# A nanobody interface on dephospho-CoA kinase

The binder covered a surface of dephospho-CoA kinase where the C-terminal helix lies beside an exposed β-strand. Hydrophobic side chains line the space between them, and charged residues surround it.

Target sequence: MIIIGITGTLGAGKGTIVNLLKEKGFLHYSARDFIVETIEKEGLEVNRDSMTLIGNRLREEHSPSYIIESLYHRAKESGKNSIIESVRNPKEVEFLRQKEDFLLIAVDADIKIRYQRILQRKSSTDNVSFETFKQNEEREMQSNDVNAQNLKACIEKADIVVDNSGTIEDLKQKIEEIWKIIIKK

Starting nanobody (VHH) sequence: QVQLQESGGGLVQAGGSLRLSCAASERTSKFGLMGWFRQGPGKEREFAAAIARRRGRTYYADSVKGRFTISRDNDKNTVYLQMNSLKPDDTAVYYCAAALVAYVRRPYLELSMSYWGQGTQVTVSS

Structure prediction before any mutation:
Amino acid sequence: MIIIGITGTLGAGKGTIVNLLKEKGFLHYSARDFIVETIEKEGLEVNRDSMTLIGNRLREEHSPSYIIESLYHRAKESGKNSIIESVRNPKEVEFLRQKEDFLLIAVDADIKIRYQRILQRKSSTDNVSFETFKQNEEREMQSNDVNAQNLKACIEKADIVVDNSGTIEDLKQKIEEIWKIIIKK
Amino acid sequence: QVQLQESGGGLVQAGGSLRLSCAASERTSKFGLMGWFRQGPGKEREFAAAIARRRGRTYYADSVKGRFTISRDNDKNTVYLQMNSLKPDDTAVYYCAAALVAYVRRPYLELSMSYWGQGTQVTVSS
């Protein structure tokens, strides 16, 4: 049994990689879905405010890695190859690396490609310009924002870096390459 | 079809230098990782050097560190291995290799190449 952690930059296409791995029989454990489950158990409406409130509360009441630890235990109980998505801070990586057969994949793409994908996901015209998007990302890289610094550190700890700047066929070939390494074990 | 073609091998005296080239049939930006492996007489093929696409990070086996330098020229779709201070123990067939993704930690770095060249002989005489 192998656990794949997924991390990466905004707009890099993590969801597409998750879907390709699911075609290989991987189960998918999502941090978002875990938070949604907690919100619904408490009888609250799922929205941005409740996602933030419940996510922050779970981490504060337990630990910064609590959500990822909980997903890991579900994956281990299933006994099947599993994806944990998204790993976002170095404490989550530290926890998962203490486990056997863990692989951290960071997904990235050229900034122009990421921008175009973000535009395509939205149903409205309230999108920022490319220059604003670029400036916002550069400002976050220079900021003391704990979340941005944690994500950067997490990405730098990856075992595999997948560039998703190309076509879906290019990405499929990259996933096949990774899969061959996994099944050799 | 990805093809990798090595050149620049040959005979050199100990202490000398050689520069190996690896021309790729596709743009080198396709590959997350490119590198060089070598196989000496009676030995198994071993990792020598690699260069990642992202930020151009380089990796070296301890046996060649400080003497070998890997580099990439994206305009020429070529990866180079500059070998200085050559020793008889460096005698080997040198293989260019590539992977689609950047495997940036051991053991994945050494196990993961999907494309291989035919090899070029380097012989270092005493």
């Amino acid at each position: 049994m192998i656990i794949i952690g997924i991390t990466g930059t905004l707009g890099a296409g993590k969801g597409t990689i998750v879907n390709l791995l699911k075609e290989k029989g991987f189960l998918h454990y999502s941090a978002r879905d875990f938070i949604v489950e907690t919100i619904e158990k408490e009888g609250l409406e799922v929205n941005r405010d409740s996602m933030t409130l419940i996510g922050n509360r779970l981490r504060e009441e337990h630990s910064p890695s609590y959500i990822i630890e909980s997903l890991y235990h579900r994956a281990k109980e299933s006994g099947k190859n599993s994806i944990i998505e998204s790993v976002r801070n170095p404490k989550e990586v530290e926890f998962l690396r203490q486990k056997e057969d863990f692989l951290l994949i960071a997904v990235d793409a050229d900034i122009k490609i990421r921008y175009q994908r973000i535009l395509q996901r939205k149903s409205s015209t309230d999108n920022v310009s490319f220059e604003t998007f670029k400036q916002n990302e550069e400002r976050e890289m220079q900021s003391n924002d704990v979340n941005a610094q944690n994500l950067k550190a997490c990405i730098e700890k990856a075992d595999i870096v997948v560039d998703n700047s190309g076509t879906i066929e290019d990405l499929k070939q990259k996933i096949e390459e990774i899969w061959k390494i996994i099944i050799k074990k | 079809q990805v093809q990798l073609q090595e050149s620049g091998g040959g005979l050199v005296q100990a202490g000398g230098s050689l520069r190996l080239s690896c021309a790729a049939s596709e743009r080198t930006s396709k590959f997350g990782l490119m590198g060089w492996f070598r196989q000496g007489p009676g030995k198994e093929r071993e990792f020598a050097a690699a260069i990642a696409r992202r930020r151009g990070r380089t990796y070296y086996a301890d046996s060649v560190k400080g003497r070998f330098t890997i580099s990439r020229d994206n305009d020429k779709n070529t990866v180079y291995l500059q070998m200085n201070s050559l020793k008889p123990d460096d005698t080997a067939v040198y293989y260019c290799a590539a992977a689609l993704v950047a495997y940036v930690r051991r053991p994945y770095l050494e196990l993961s190449m999907s494309y291989w060249g035919q090899g070029t002989q380097v012989t270092v005489s005493s």

Residues are numbered sequentially along each chain, not by an antibody convention. All structures and binding outcomes are computational predictions, and none has been measured experimentally.

In the starting model, the binder's CDR3 formed backbone hydrogen bonds with target D159 and V161 and packed against target I160, I178 and I181. Arginines in CDR2 reached the target's acidic D108, D110, E156 and D163. Each variant added one mutation to the working design, the best sequence up to that point, and was compared with it.

## CDR3 along the C-terminal helix

In the model, P107E appeared to leave the binder better at binding the target. Neither proline nor glutamate made a persistent target contact at this CDR3 position, so direct contacts did not explain the gain. Replacing proline may have freed the loop backbone, or the added negative charge may have suited the lysine-rich end of the target helix. P107E entered the working design.

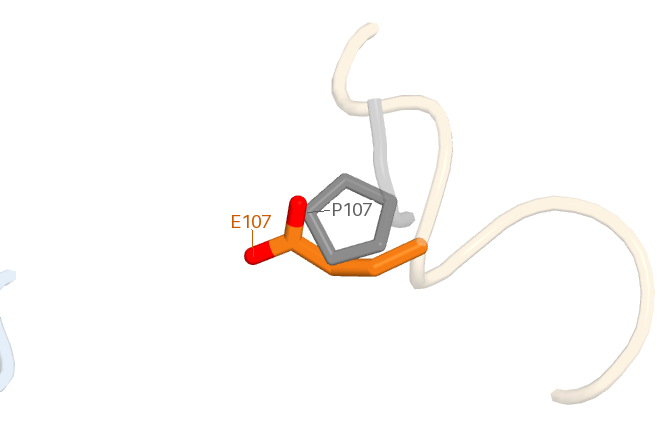
Binder mutation P107E, with the old side chain in gray and the new in orange; target residues, blue in the close-ups, are too distant to be drawn here. Each close-up shows one of several predicted models, with close polar atoms joined by dashes; the text goes by what most predictions agree on, which may be fewer bonds.

L100Y, within the binding region of CDR3, was predicted to strongly disfavor binding. The leucine had rested on target Q173, K174 and E177, with its backbone hydrogen-bonded to E177. With tyrosine, the complex could not be modeled with confidence, so no new contacts could be assigned. A larger, rigid ring may fit poorly against this stretch of helix, and L100 was retained.

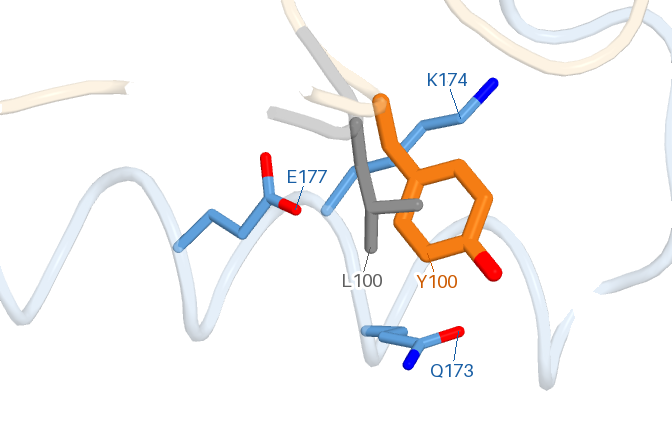
Binder mutation L100Y beside target Q173, K174 and E177.

Relative to the working design, S114D seemed to make complex formation much less favorable in the model. The serine, near the base of CDR3, had been hydrogen-bonded to target E177, whereas the aspartate variant yielded no reliable binding arrangement. A carboxylate here would replace a hydrogen-bond donor with a charge of the same sign as E177, a plausible cause of the loss. The serine stayed.

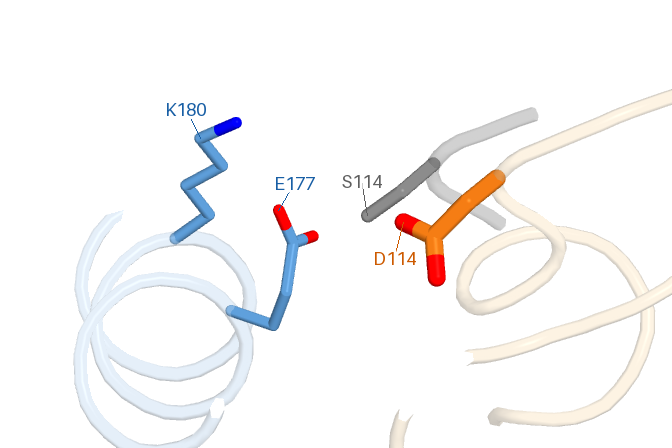
Binder mutation S114D with target E177 and K180.

The L100W variant's predicted grip on the target was far looser than that of the working design. Like leucine, tryptophan packed on target Q173, K174 and E177 and kept the backbone hydrogen bond to E177, so no lost contact accounted for the result. Taken with L100Y, it suggested that this site accommodates an aliphatic side chain more readily than a bulky aromatic one. The mutation was discarded.

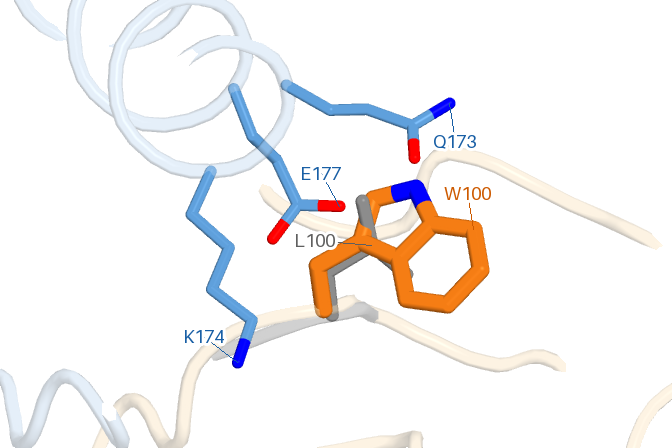
Binder mutation L100W against target Q173, K174 and E177.

Y108E left predicted affinity about level. The binder's tyrosine had packed on target L103, I181 and K185, and glutamate exchanged this packing for a salt bridge with K185. Binder R54 also gained packing on target D108 and V161 and a salt bridge to D110. The new interactions may have offset the loss of the ring, but with no net gain Y108 was kept.

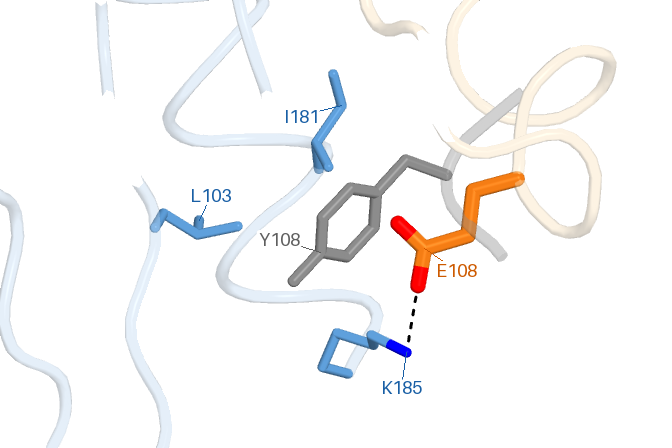
Binder mutation Y108E near target L103, I181 and K185.

## CDR2 at the acidic patch

R55G appeared to leave the modeled binder no better or worse at binding. The arginine's salt bridge to target E156 disappeared, and glycine made no lasting contact, although neighboring binder R54 gained packing on target D108. Ion pairs at the edge of an interface often contribute little because water competes for both partners, which may have applied here. The working design was unchanged.

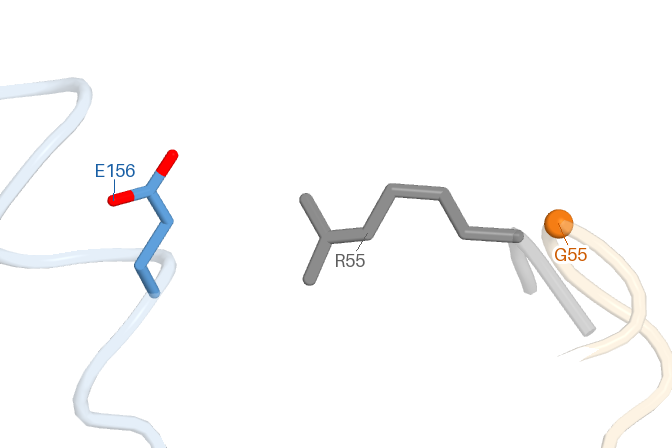
Binder mutation R55G opposite target E156.

## CDR3 at the end of the helix

S112L was predicted to favor binding to the target. The serine had packed only on target I181, while leucine lay against both I181 and E177. Elsewhere, binder Y103 gained packing on target D159, and binder R105 came near the like-charged target K185. The larger nonpolar side chain probably covered more of the helix face, outweighing any such repulsion. S112L joined P107E in the working design.

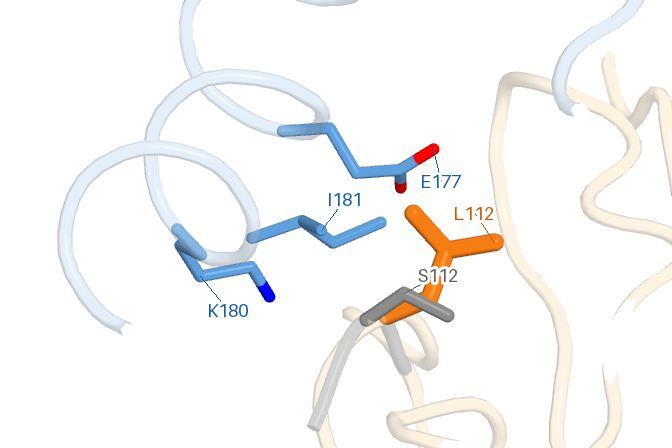
Binder mutation S112L with target E177, K180 and I181.

Against this updated design, L111V seemed to disfavor complex formation in the model. The leucine had packed on target K180 and K184 and formed a backbone hydrogen bond to K180. Valine still touched both lysines, but the hydrogen bond was gone. Its shorter, β-branched side chain may have shifted the backbone out of position, and L111 was retained.

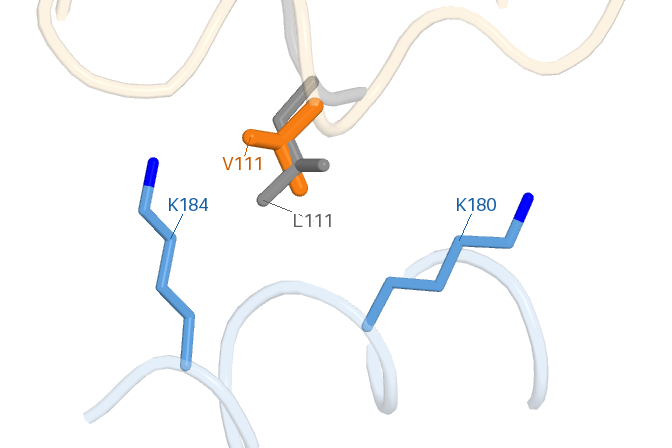
Binder mutation L111V beside target K180 and K184.

The computed hold of the Y108L variant on the target was much looser. In the working design, binder Y108 now packed on target I181, whereas leucine found no stable contact. Binder Y103 also lost its packing on I181, binder L111 lost its backbone hydrogen bond to target K180, and binder R105 was no longer close to target K185. This spread of changes suggested that the tyrosine helped to position the surrounding loop. The variant was set aside.

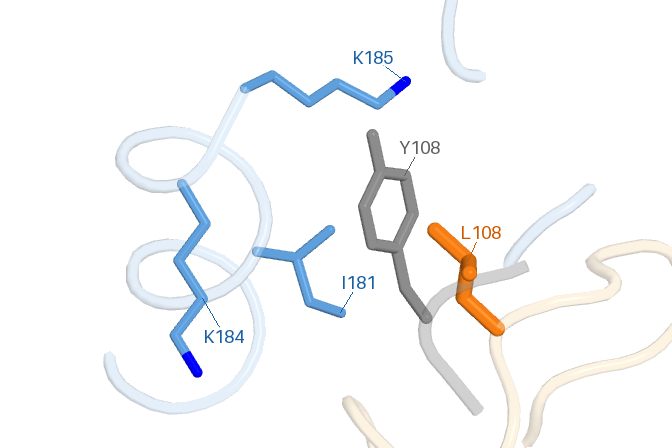
Binder mutation Y108L near target I181, K184 and K185.

Y108W gave a large loss in predicted affinity and was not adopted. Tryptophan extended the tyrosine's packing on target I181 to L103 and K185, yet the backbone hydrogen bond from binder L111 to target K180 was again lost. Broader packing was therefore not enough. Tyrosine and the tolerated glutamate both end in a polar oxygen group, which may suit this lysine-rich site, although glutamate was examined before S112L was introduced.

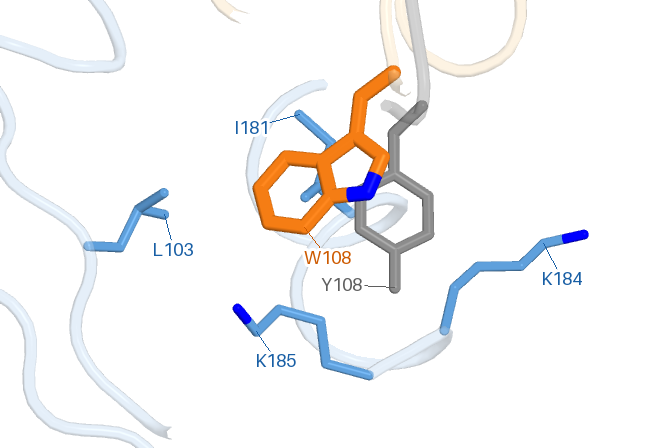
Binder mutation Y108W with target L103, I181, K184 and K185.

## The strand edge and neighboring acidic residues

In the model, R54N in CDR2 appeared to make little difference to binding. The arginine's salt bridge with target D108 gave way to a glancing contact between asparagine and target V161. Binder R53 gained packing on target D163, while binder Y103 lost its packing on target D159. As at position 55, an individual CDR2 salt bridge seemed dispensable. R54 remained in the working design.

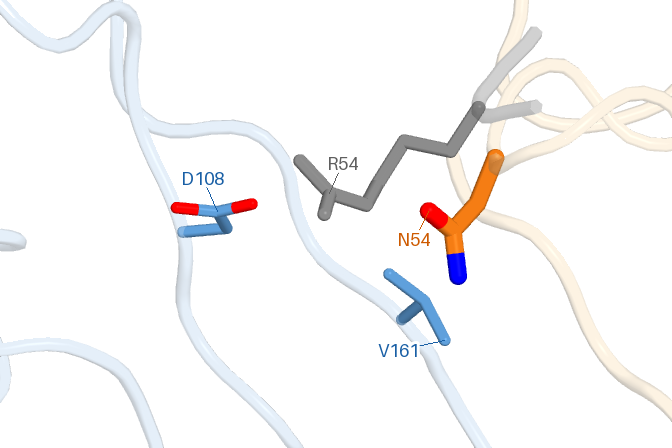
Binder mutation R54N near target D108 and V161.

V104R, in CDR3, had a favorable influence on predicted binding. The valine had packed on target D159 and shared a backbone-to-backbone hydrogen bond with it. Arginine preserved these interactions and added hydrogen bonds to the backbone of target I155, E156 and A158, although binder Y103 no longer packed on D159. Carbonyl groups at the C-terminal end of a helix often lack partners, and the long arginine side chain probably supplied them. V104R was carried forward with P107E and S112L.

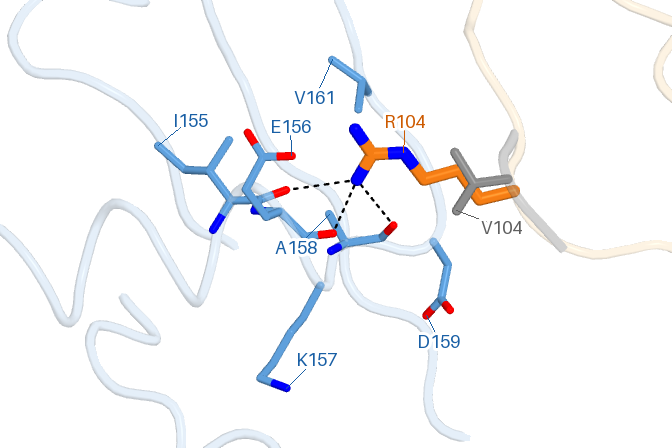
Binder mutation V104R alongside target I155, E156, K157, A158, D159 and V161.

## The base of CDR3 and the CDR2 rim

Compared with the new working design, A99N was predicted to disfavor complex formation strongly. The alanine had only grazed target E177, whereas asparagine packed on it and formed a hydrogen bond. However, binder R104 lost its hydrogen bond to the target A158 backbone and its packing on D159, and binder R54 switched from target E156 to D108, D110 and D163. The extra bulk at the base of CDR3 may have displaced the binder enough to cost more than the local gain. A99 was kept.

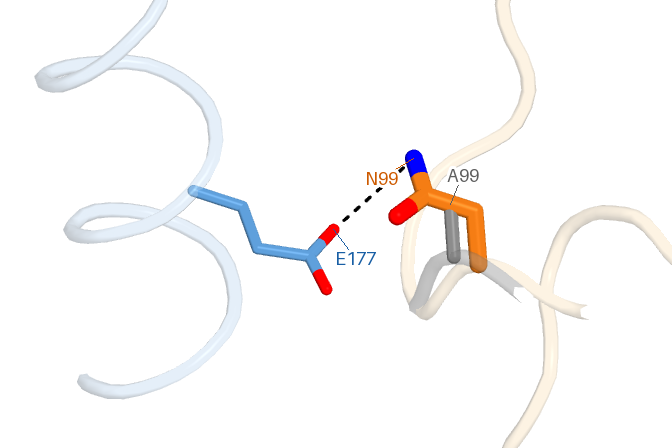
Binder mutation A99N next to target E177.

The Y115Q variant was modeled as gripping the target far more loosely. The tyrosine had made only marginal contact with target Q173, and glutamine made no consistent contact. Further away, binder E107 lost a salt bridge that it had by now formed with target K185, and binder Y108 lost packing on target K184. Binder R54 moved from target E156 to D108, and binder Y103 gained packing and a hydrogen bond with target E177. These distant changes suggested that the ring supported the conformation of CDR3, and the mutation was dropped.

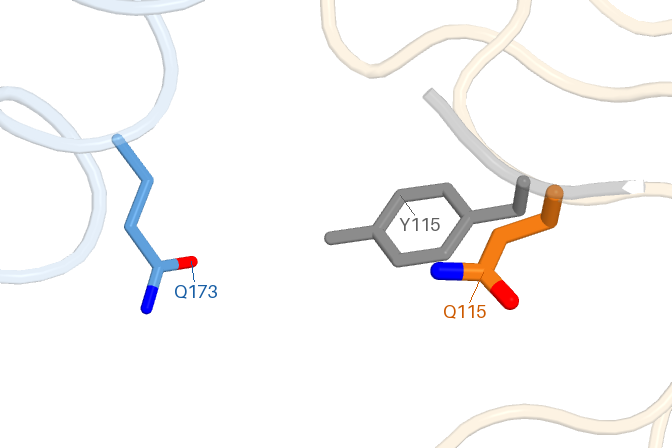
Binder mutation Y115Q near target Q173.

R55K in CDR2 left predicted affinity essentially at parity. Lysine maintained the arginine's salt bridge with target E156, and binder R54 gained one with target D108. Since glycine had also been tolerated, the side chain at position 55 appeared to matter little. The arginine stayed in place.

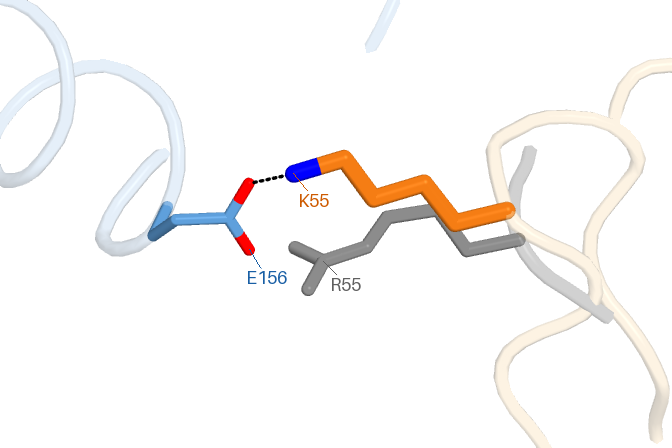
Binder mutation R55K opposite target E156.

In the model, Y115F appeared to leave binding about as it was. Phenylalanine lacked even the tyrosine's light contact with target Q173. Given the large predicted loss with glutamine, the aromatic ring seemed to be the important feature, with the hydroxyl and the target contact adding little. The working design kept Y115.

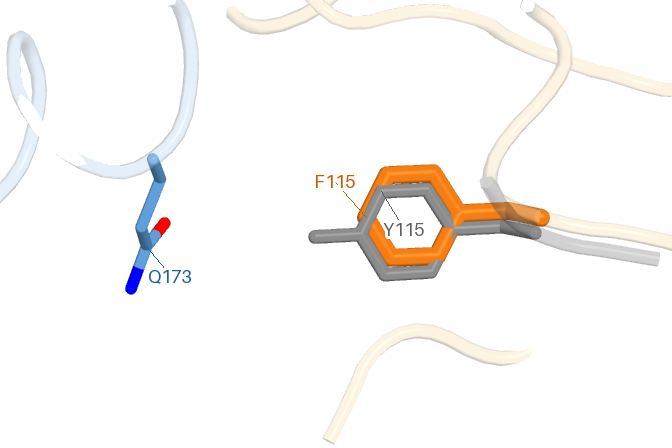
Binder mutation Y115F near target Q173.

## The resulting complex

The best design overall combined V104R, P107E and S112L. It was predicted to bind far better than the starting nanobody, and its interface was modeled with confidence.

Final sequence: QVQLQESGGGLVQAGGSLRLSCAASERTSKFGLMGWFRQGPGKEREFAAAIARRRGRTYYADSVKGRFTISRDNDKNTVYLQMNSLKPDDTAVYYCAAALVAYRRREYLELLMSYWGQGTQVTVSS

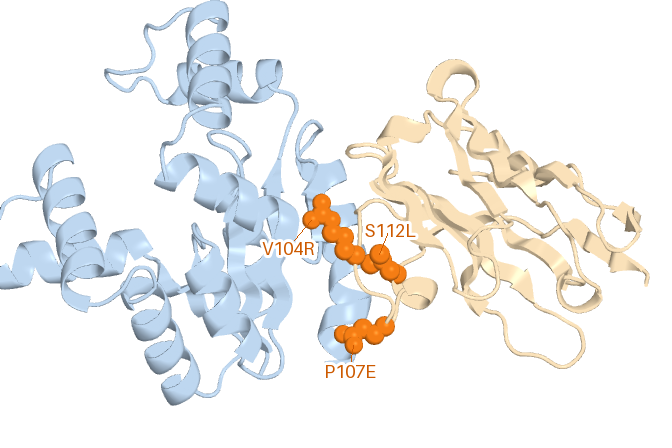
The whole final complex, with the target in pale blue, the binder in pale orange and the side chains that differ from the start as orange spheres.

## What the target surface favors

The predictions favor a binder whose CDR3 follows the target strand and covers the adjoining helix. Binder A102 and R104 formed backbone hydrogen bonds with target V161 and D159, while binder V101 and Y103 covered target I160, I178 and I181. Binder R105 added a salt bridge to D159. Of these positions only 104 was varied, and there the models preferred arginine, which reached the backbone of target I155, E156 and A158.

Along the helix, the predictions favor leucine at binder positions 100, 111 and 112, a small side chain at 99, and a neutral hydrogen-bond donor at 114 facing target E177. They also support glutamate at 107 near target K185, tyrosine at 108, and an aromatic ring at 115. The basic CDR2 complemented the target's acidic patch, although R54 and R55 could each be replaced at little computed cost.

The models argue against bulky aromatics at 100, asparagine at 99, leucine or tryptophan at 108, valine at 111, a negative charge at 114 and loss of the ring at 115. Added local contacts were a poor guide to predicted binding when they came at the expense of hydrogen bonds elsewhere in CDR3.